The starting design is a 91-residue helical minibinder directed at a bacterial universal stress protein. All structures and changes in binding described here are computed predictions, and none has been checked by measurement.

Target sequence: MKKISRILYATDFSESSAPAAEYALTLAQLAGADIHVLHVIGELEDKRRGRIPPEAFELFEKEIEVHVVKEMDQFCRQHLRDEVRYTTETTIGKPFQVILATARSQNADLIVMGTHGRTGIEHVLMGSTAERVVRRSPIPVLTVPCHDGK

Starting design: HKEEIEEEVDKEIKELLIRLVEILKKVRKLDKKDIKEYKKYYKEFKKVMKELDEIVEENNPDEEDIEFLKELFDFFERIFEYTYREMIKNQ

A model of the two together, with the target as the first chain:
């Protein structure tokens, strides 16, 4: 029987990712698992981005990390609400690569994520990050659609 | 003249990005009573992003440049939204 003890929840802090947080919370409570919450800072992944000078990335890195830590704290208080044991991580890099690497390093049994990022393009079945994670993950991936009940 | 034009474009882009960093520093220091400053910084952010979009679009952007600008805009929108939520939760 497969045991779920550690869930990796990848989030971009958007409201479209909130349904995935609820599923991660529910599954963690049912299984007695803890959650490792991951946010990937993709904006700083490649310092050689076209016209963007390298020293600008260094300035952004410092301020972005401070803001992301605060944003993670707010997101977890709002959506996990101390109802589960959780740890948090923010990491610079390509989202799908960091998600897969973190799942390995954290010994995750399940990855939970939304199907789409912040743009939430409804006519597209799955965003590129989710598609790449699903295709390459050696462990189960639960992809959660955003709510379209406006 | 190509090399001089590219260097000047790179310098202008860097200056705009530095202005964005300064906005992040100011937003980080906002307190719950600073709604007037919040609105001021949001307007400054929108202005700088428009200038950045224009200069990049005028200088043969590749797909990675366009993607970076979209990600940067989304990041700032997220920071302003999170900051607003922090400001109102104690009022």

The binder lays helices 1 and 3 against a helical face of the target. Its Leu17, Leu20, Val21, Leu24, Leu72 and Phe76 surround target Phe60. Binder Asp10 and Arg28 form salt bridges with target Arg51 and Glu63, respectively, while binder Tyr82 rests on target Lys70, Glu71 and Gln74. This is the initial working design, and swaps, all made in the binder, are carried forward only when they improve on the current working design.

## Candidate 1

Relative to the working design, K14A with V21I gives a poorer predicted binder. In helix 1, Lys14 only grazes target Glu55, while Val21 sits against target Leu59 and Phe60. The candidate has no reliable pose, so crowding by the larger isoleucine is only a possibility.

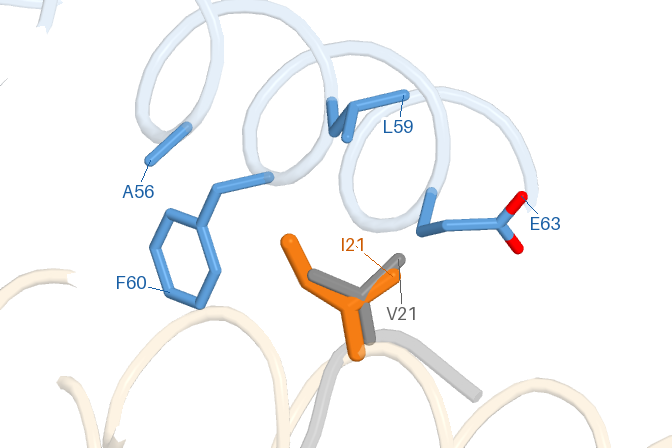
V21I beside target Ala56, Leu59, Phe60 and Glu63, with the old side chain gray, the new one orange and target residues blue. Only one of the repeated predictions is pictured each time, with dashes for its possible hydrogen bonds; the discussion ignores those that don't recur across predictions.

## Candidate 2

What E64Y and Y82F do to predicted binding is strengthen it. Loop residue 64 trades a like-charge approach to target Asp46 for packing and a hydrogen bond with target Arg49. Binder Phe82 keeps the tyrosine's packing, although hydrogen bonds to target Gln74 disappear. Either swap could be responsible, and both are carried forward.

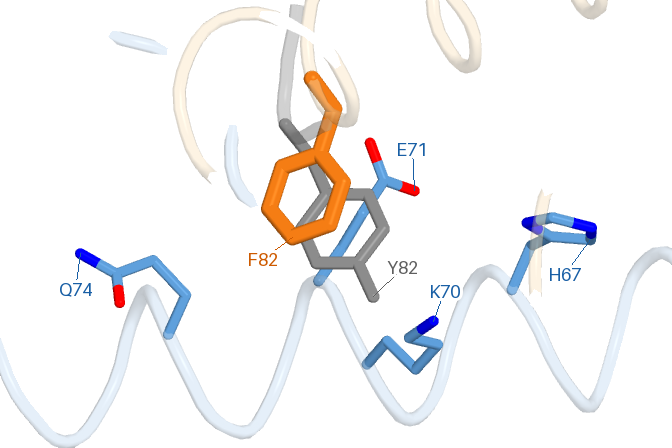
Y82F beside target His67, Lys70, Glu71 and Gln74.

## Candidate 3

Taken together, E71Q and I79H appear to disfavor modelled binding strongly. These helix 3 swaps remove a charge paired with target Lys47 and replace an aliphatic contact to target His67 with a polar ring. Either could matter, but no dependable pose emerges.

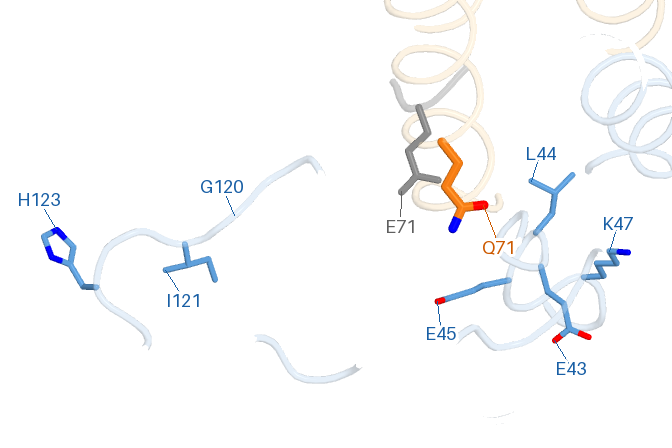
E71Q with target Lys47 and nearby residues, including Glu43 and Ile121.

## Candidate 4

The binder is changed by L24F and R78I, and a large predicted impairment follows. Binder Leu24 fits among target Phe60, Glu63 and His67, where a ring may be too bulky. Isoleucine also cannot form the salt bridge from binder Arg78 to target Glu71. The new contacts cannot be reliably modelled.

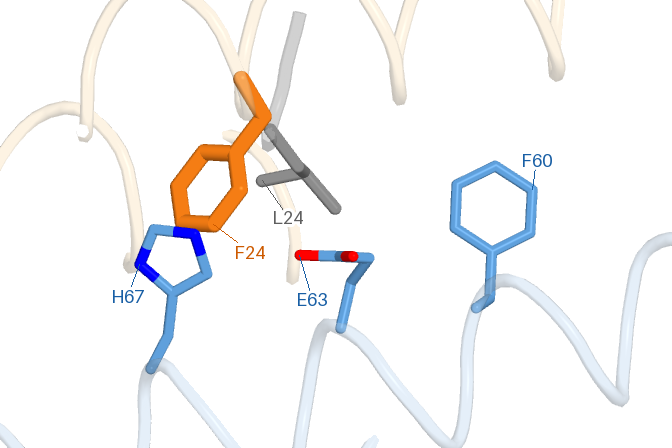
L24F laid onto the earlier pose, with target Phe60, Glu63 and His67.

## Candidate 5

Compared with the working design, L24I and D65V yield a poorer binder in the prediction. Binder Ile24 still touches target Phe60 and Glu63 but loses His67. In the binder's loop, Val65 gives up aspartate's hydrogen bond to the backbone of target Arg51. Altered branching and lost polarity may both contribute.

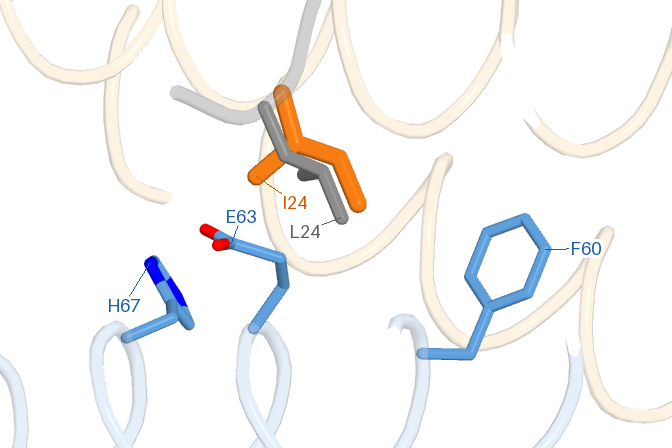
L24I beside target Phe60, Glu63 and His67.

## Candidate 6

E6A and Y64N leave predicted binding about as it is. Binder position 6 has no stable contact before or after, and Asn64 only brushes target Arg49. The tyrosine's packing and hydrogen bond there thus seem dispensable. Neither swap is kept.

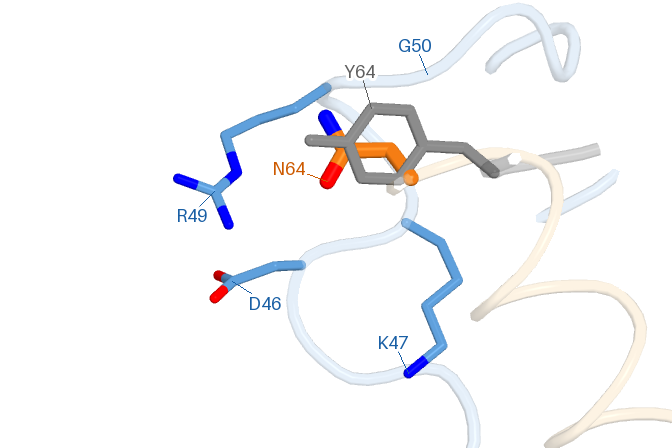
Y64N near target Asp46, Lys47, Arg49 and Gly50.

## Candidate 7

As a pair, D10Y and R28K appear to disfavor computed binding. Binder Tyr10 meets target Pro53 and Glu55 but forfeits the salt bridge to Arg51. Binder Lys28 still pairs with target Glu63, without arginine's contacts to Val66, His67 and Lys70. The pose shifts, and the new contacts apparently fail to compensate.

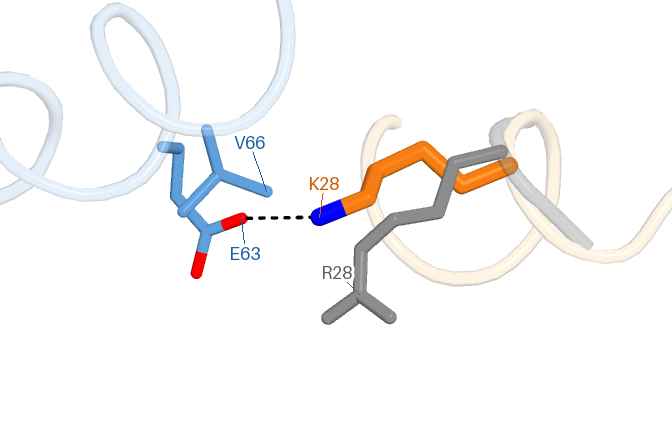
R28K near target Glu63 and Val66, with the old binder laid onto the new pose.

## Candidate 8

The swaps are L17I and K25T, and what follows is a predicted impairment. Binder Ile17 retains target Ala56 and Phe60 but loses Ile52, suggesting that leucine's shape fits better. Binder Thr25 replaces packing against target Glu63 with a hydrogen bond, whose separate effect is unknown.

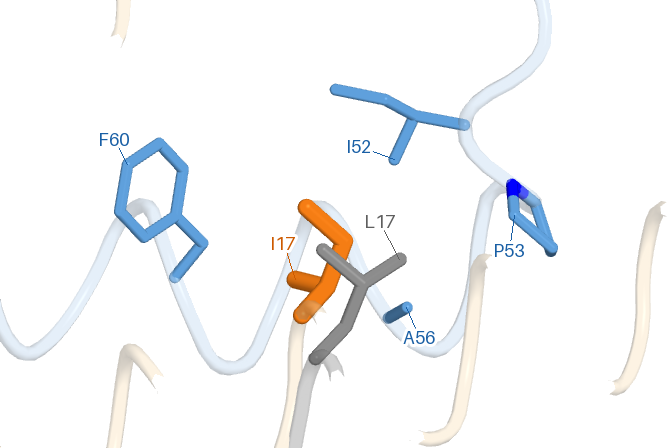
L17I beside target Ile52, Pro53, Ala56 and Phe60.

## Candidate 9

Against the working design, R78N with F82L makes a far poorer predicted binder. Helix 3 loses both the charge that pairs with target Glu71 and the ring covering target Lys70, Glu71 and Gln74. This may loosen that end of the interface, though the pose is too uncertain to tell.

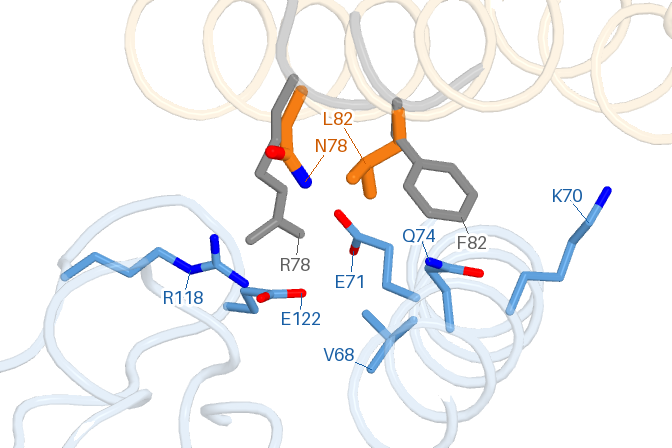
R78N and F82L laid onto the earlier pose, with target residues including Lys70, Glu71, Gln74 and Arg118.

## Candidate 10

The computed effect of I18F and R28N is to strengthen binding. Where binder Ile18 had no lasting contact, Phe18 reaches target Glu55, Ala56 and Leu59, plausibly burying more surface. Binder Asn28 exchanges the salt bridge with target Glu63 for hydrogen bonds to its side chain and backbone. Both swaps join the working design.

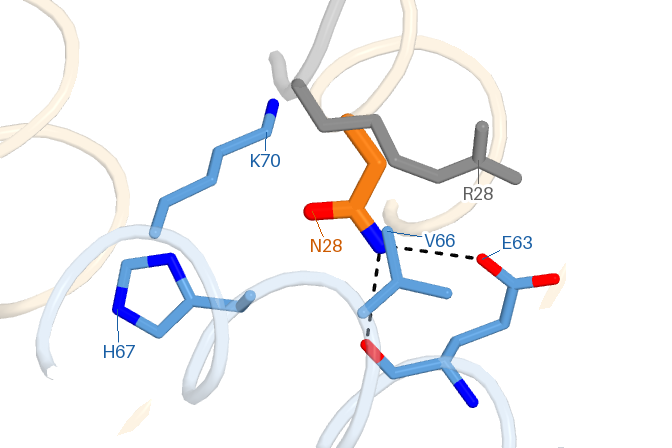
R28N beside target Glu63, Val66, His67 and Lys70.

## Candidate 11

In combination, D10M and R85K appear to disfavor predicted binding. Binder Met10 lies against target Arg51 and Pro53 but cannot make aspartate's salt bridge. Because binder position 85 has no stable contact in either form, the missing charge is the likelier cause.

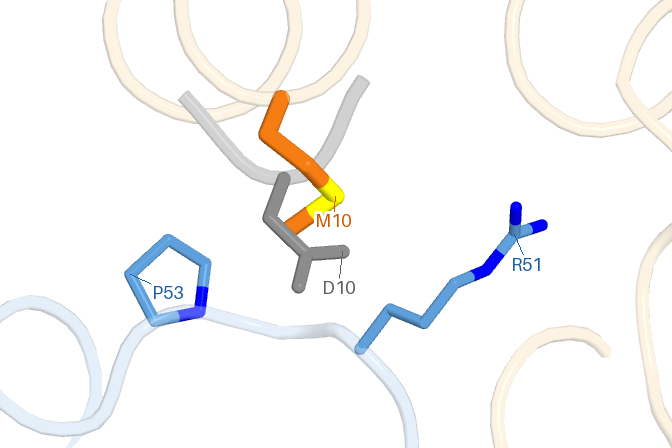
D10M beside target Arg51 and Pro53.

## Candidate 12

The binder receives L20R and Y64F, with severe impairment expected for binding. Binder Leu20 touches target Phe60, where burying a charge would probably be costly. Binder Tyr64, by now against target Arg51, loses only its hydroxyl. No trustworthy pose is available to clarify their roles.

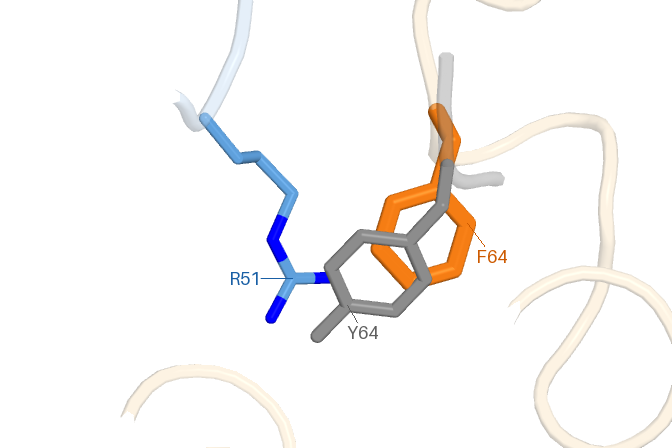
Y64F beside target Arg51.

## Candidate 13

Relative to the working design, Y64D and F76A produce a poorer modelled binder. Binder position 64 loses contact with target Arg51, and position 76 with target Phe60. Alanine probably leaves the hydrophobic cluster underfilled, while aspartate may restore repulsion near target Asp46.

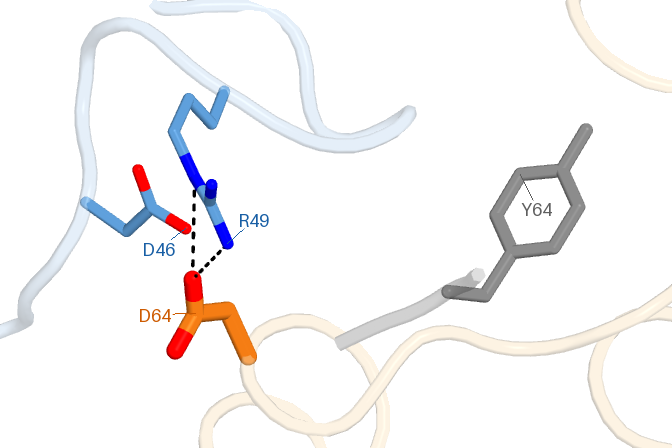
Y64D with target Asp46 and Arg49, the old binder laid onto the new pose.

## Candidate 14

What F76W and F82P do to predicted binding is weaken it greatly. The pose moves, and neither new residue holds a contact, whereas the phenylalanines touched target Phe60 and the patch around target Lys70, respectively. Proline may distort helix 3, and tryptophan may be too large.

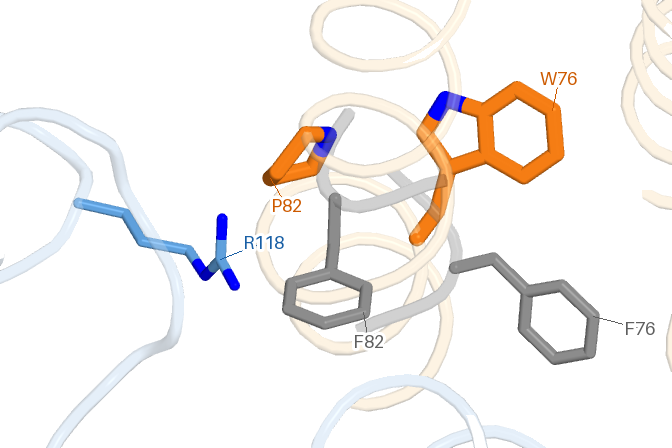
F82P and F76W with target Arg118, the old binder laid onto the new pose.

## Candidate 15

Taken together, V21F and N28Q appear to disfavor computed binding heavily. Binder Phe21 adds a contact with target Glu63, but the longer Gln28 loses asparagine's hydrogen bonds. Binder Leu17 also leaves target Phe60, suggesting that helix 1 seats less well.

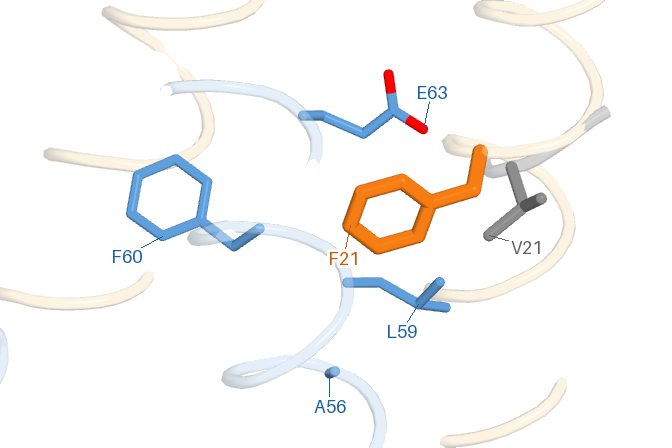
V21F near target Ala56, Leu59, Phe60 and Glu63, with the old binder laid onto the new pose.

## Candidate 16

Helix 3 is changed by F75I and F76K, and a large predicted loss of binding follows. Binder Phe75 had contacted target Ile64, Ile121 and Glu122, and its neighbor target Phe60. The candidate cannot be placed reliably, perhaps because two rings are lost and a charge enters a nonpolar patch.

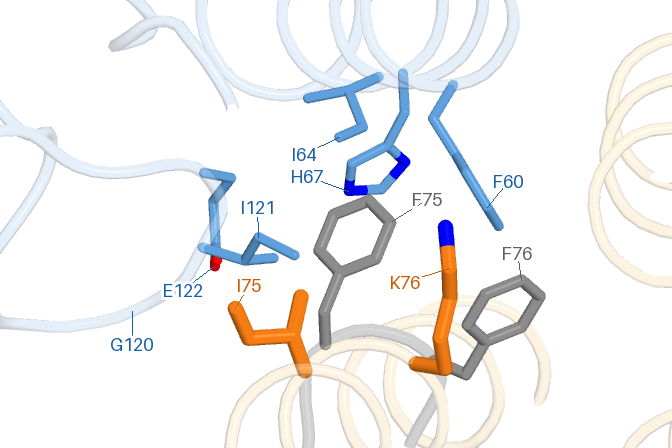
F75I and F76K laid onto the earlier pose, with target residues including Phe60, Ile64, His67 and Ile121.

## Candidate 17

Compared with the working design, M49K and I79V make a better predicted binder. Position 49, in binder helix 2, has no stable target contact in either form, and Val79 touches target His67 as isoleucine did. Binder Phe68 and Phe75 gain contacts with target Lys47 and His67, respectively. Helix 3 may settle more closely, but the swapped residues' own contacts do not explain the gain. Both swaps are kept.

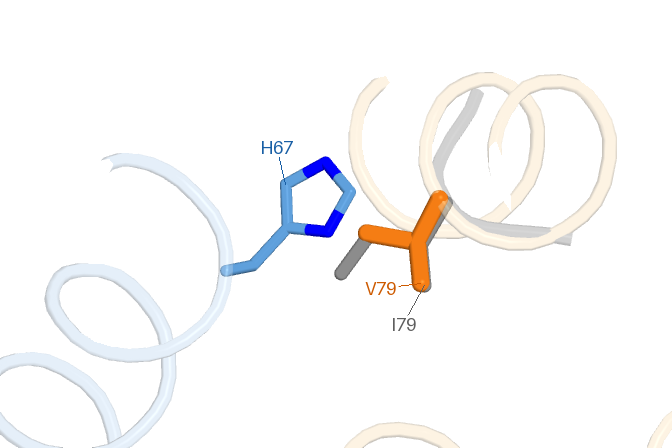
I79V beside target His67.

## Candidate 18

The expected effect of K25Y and F75Y is to weaken binding. Binder Tyr25 keeps the contact with target Glu63, while Tyr75 retains target Ile64 but exchanges His67 for Glu43. A backbone hydrogen bond from the binder's loop to target Arg51 also disappears. The added hydroxyl at position 75 may fit poorly, though its effect is not isolated.

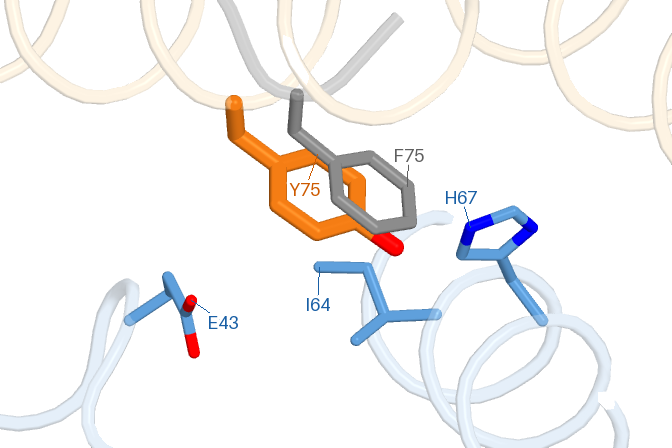
F75Y beside target Glu43, Ile64 and His67.

## The final design

Candidate 17 is the best overall, carrying I18F, R28N, M49K, E64Y, I79V and Y82F. It is predicted to bind far better than the start, with a confidently modelled interface.

Final sequence: HKEEIEEEVDKEIKELLFRLVEILKKVNKLDKKDIKEYKKYYKEFKKVKKELDEIVEENNPDEYDIEFLKELFDFFERVFEFTYREMIKNQ

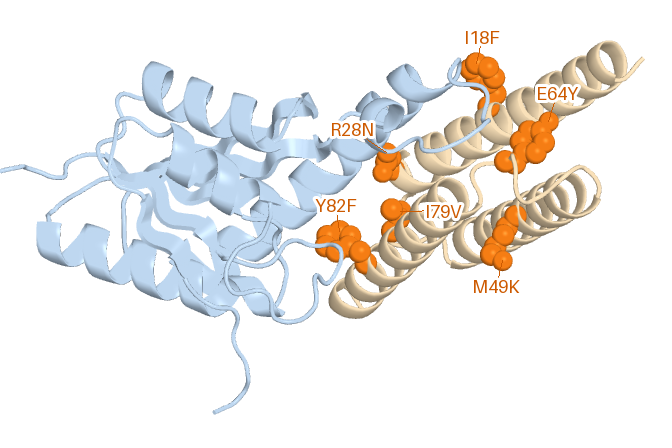
The final complex, with the target pale blue, the binder pale orange and side chains that differ from the start as orange spheres.

Because swaps come in pairs, preferences at single positions remain inferences. The predictions favor a closely fitted hydrophobic cluster around target Phe60, built from binder Leu17, Leu20, Val21, Leu72 and Phe76, with Leu24 alongside. Binder phenylalanines extend it: Phe18 toward target Leu59, Phe68 toward Ile52, and Phe75 and Phe82 toward His67, which the binder's small, aliphatic Val79 also touches.

At the polar edges, the predictions favor an acidic binder residue 10 for target Arg51, a short amide at 28 for target Glu63, and an aspartate at 65 to hydrogen-bond with the target's loop backbone. Binder position 64 accepts neutral, polar tyrosine or asparagine. The predictions argue against charges at binder positions 20 and 76, acids at 64, extra bulk at 21 and 24, leucine-to-isoleucine swaps at 17 and 24, and removal of Arg78 or the rings at 75, 76 and 82.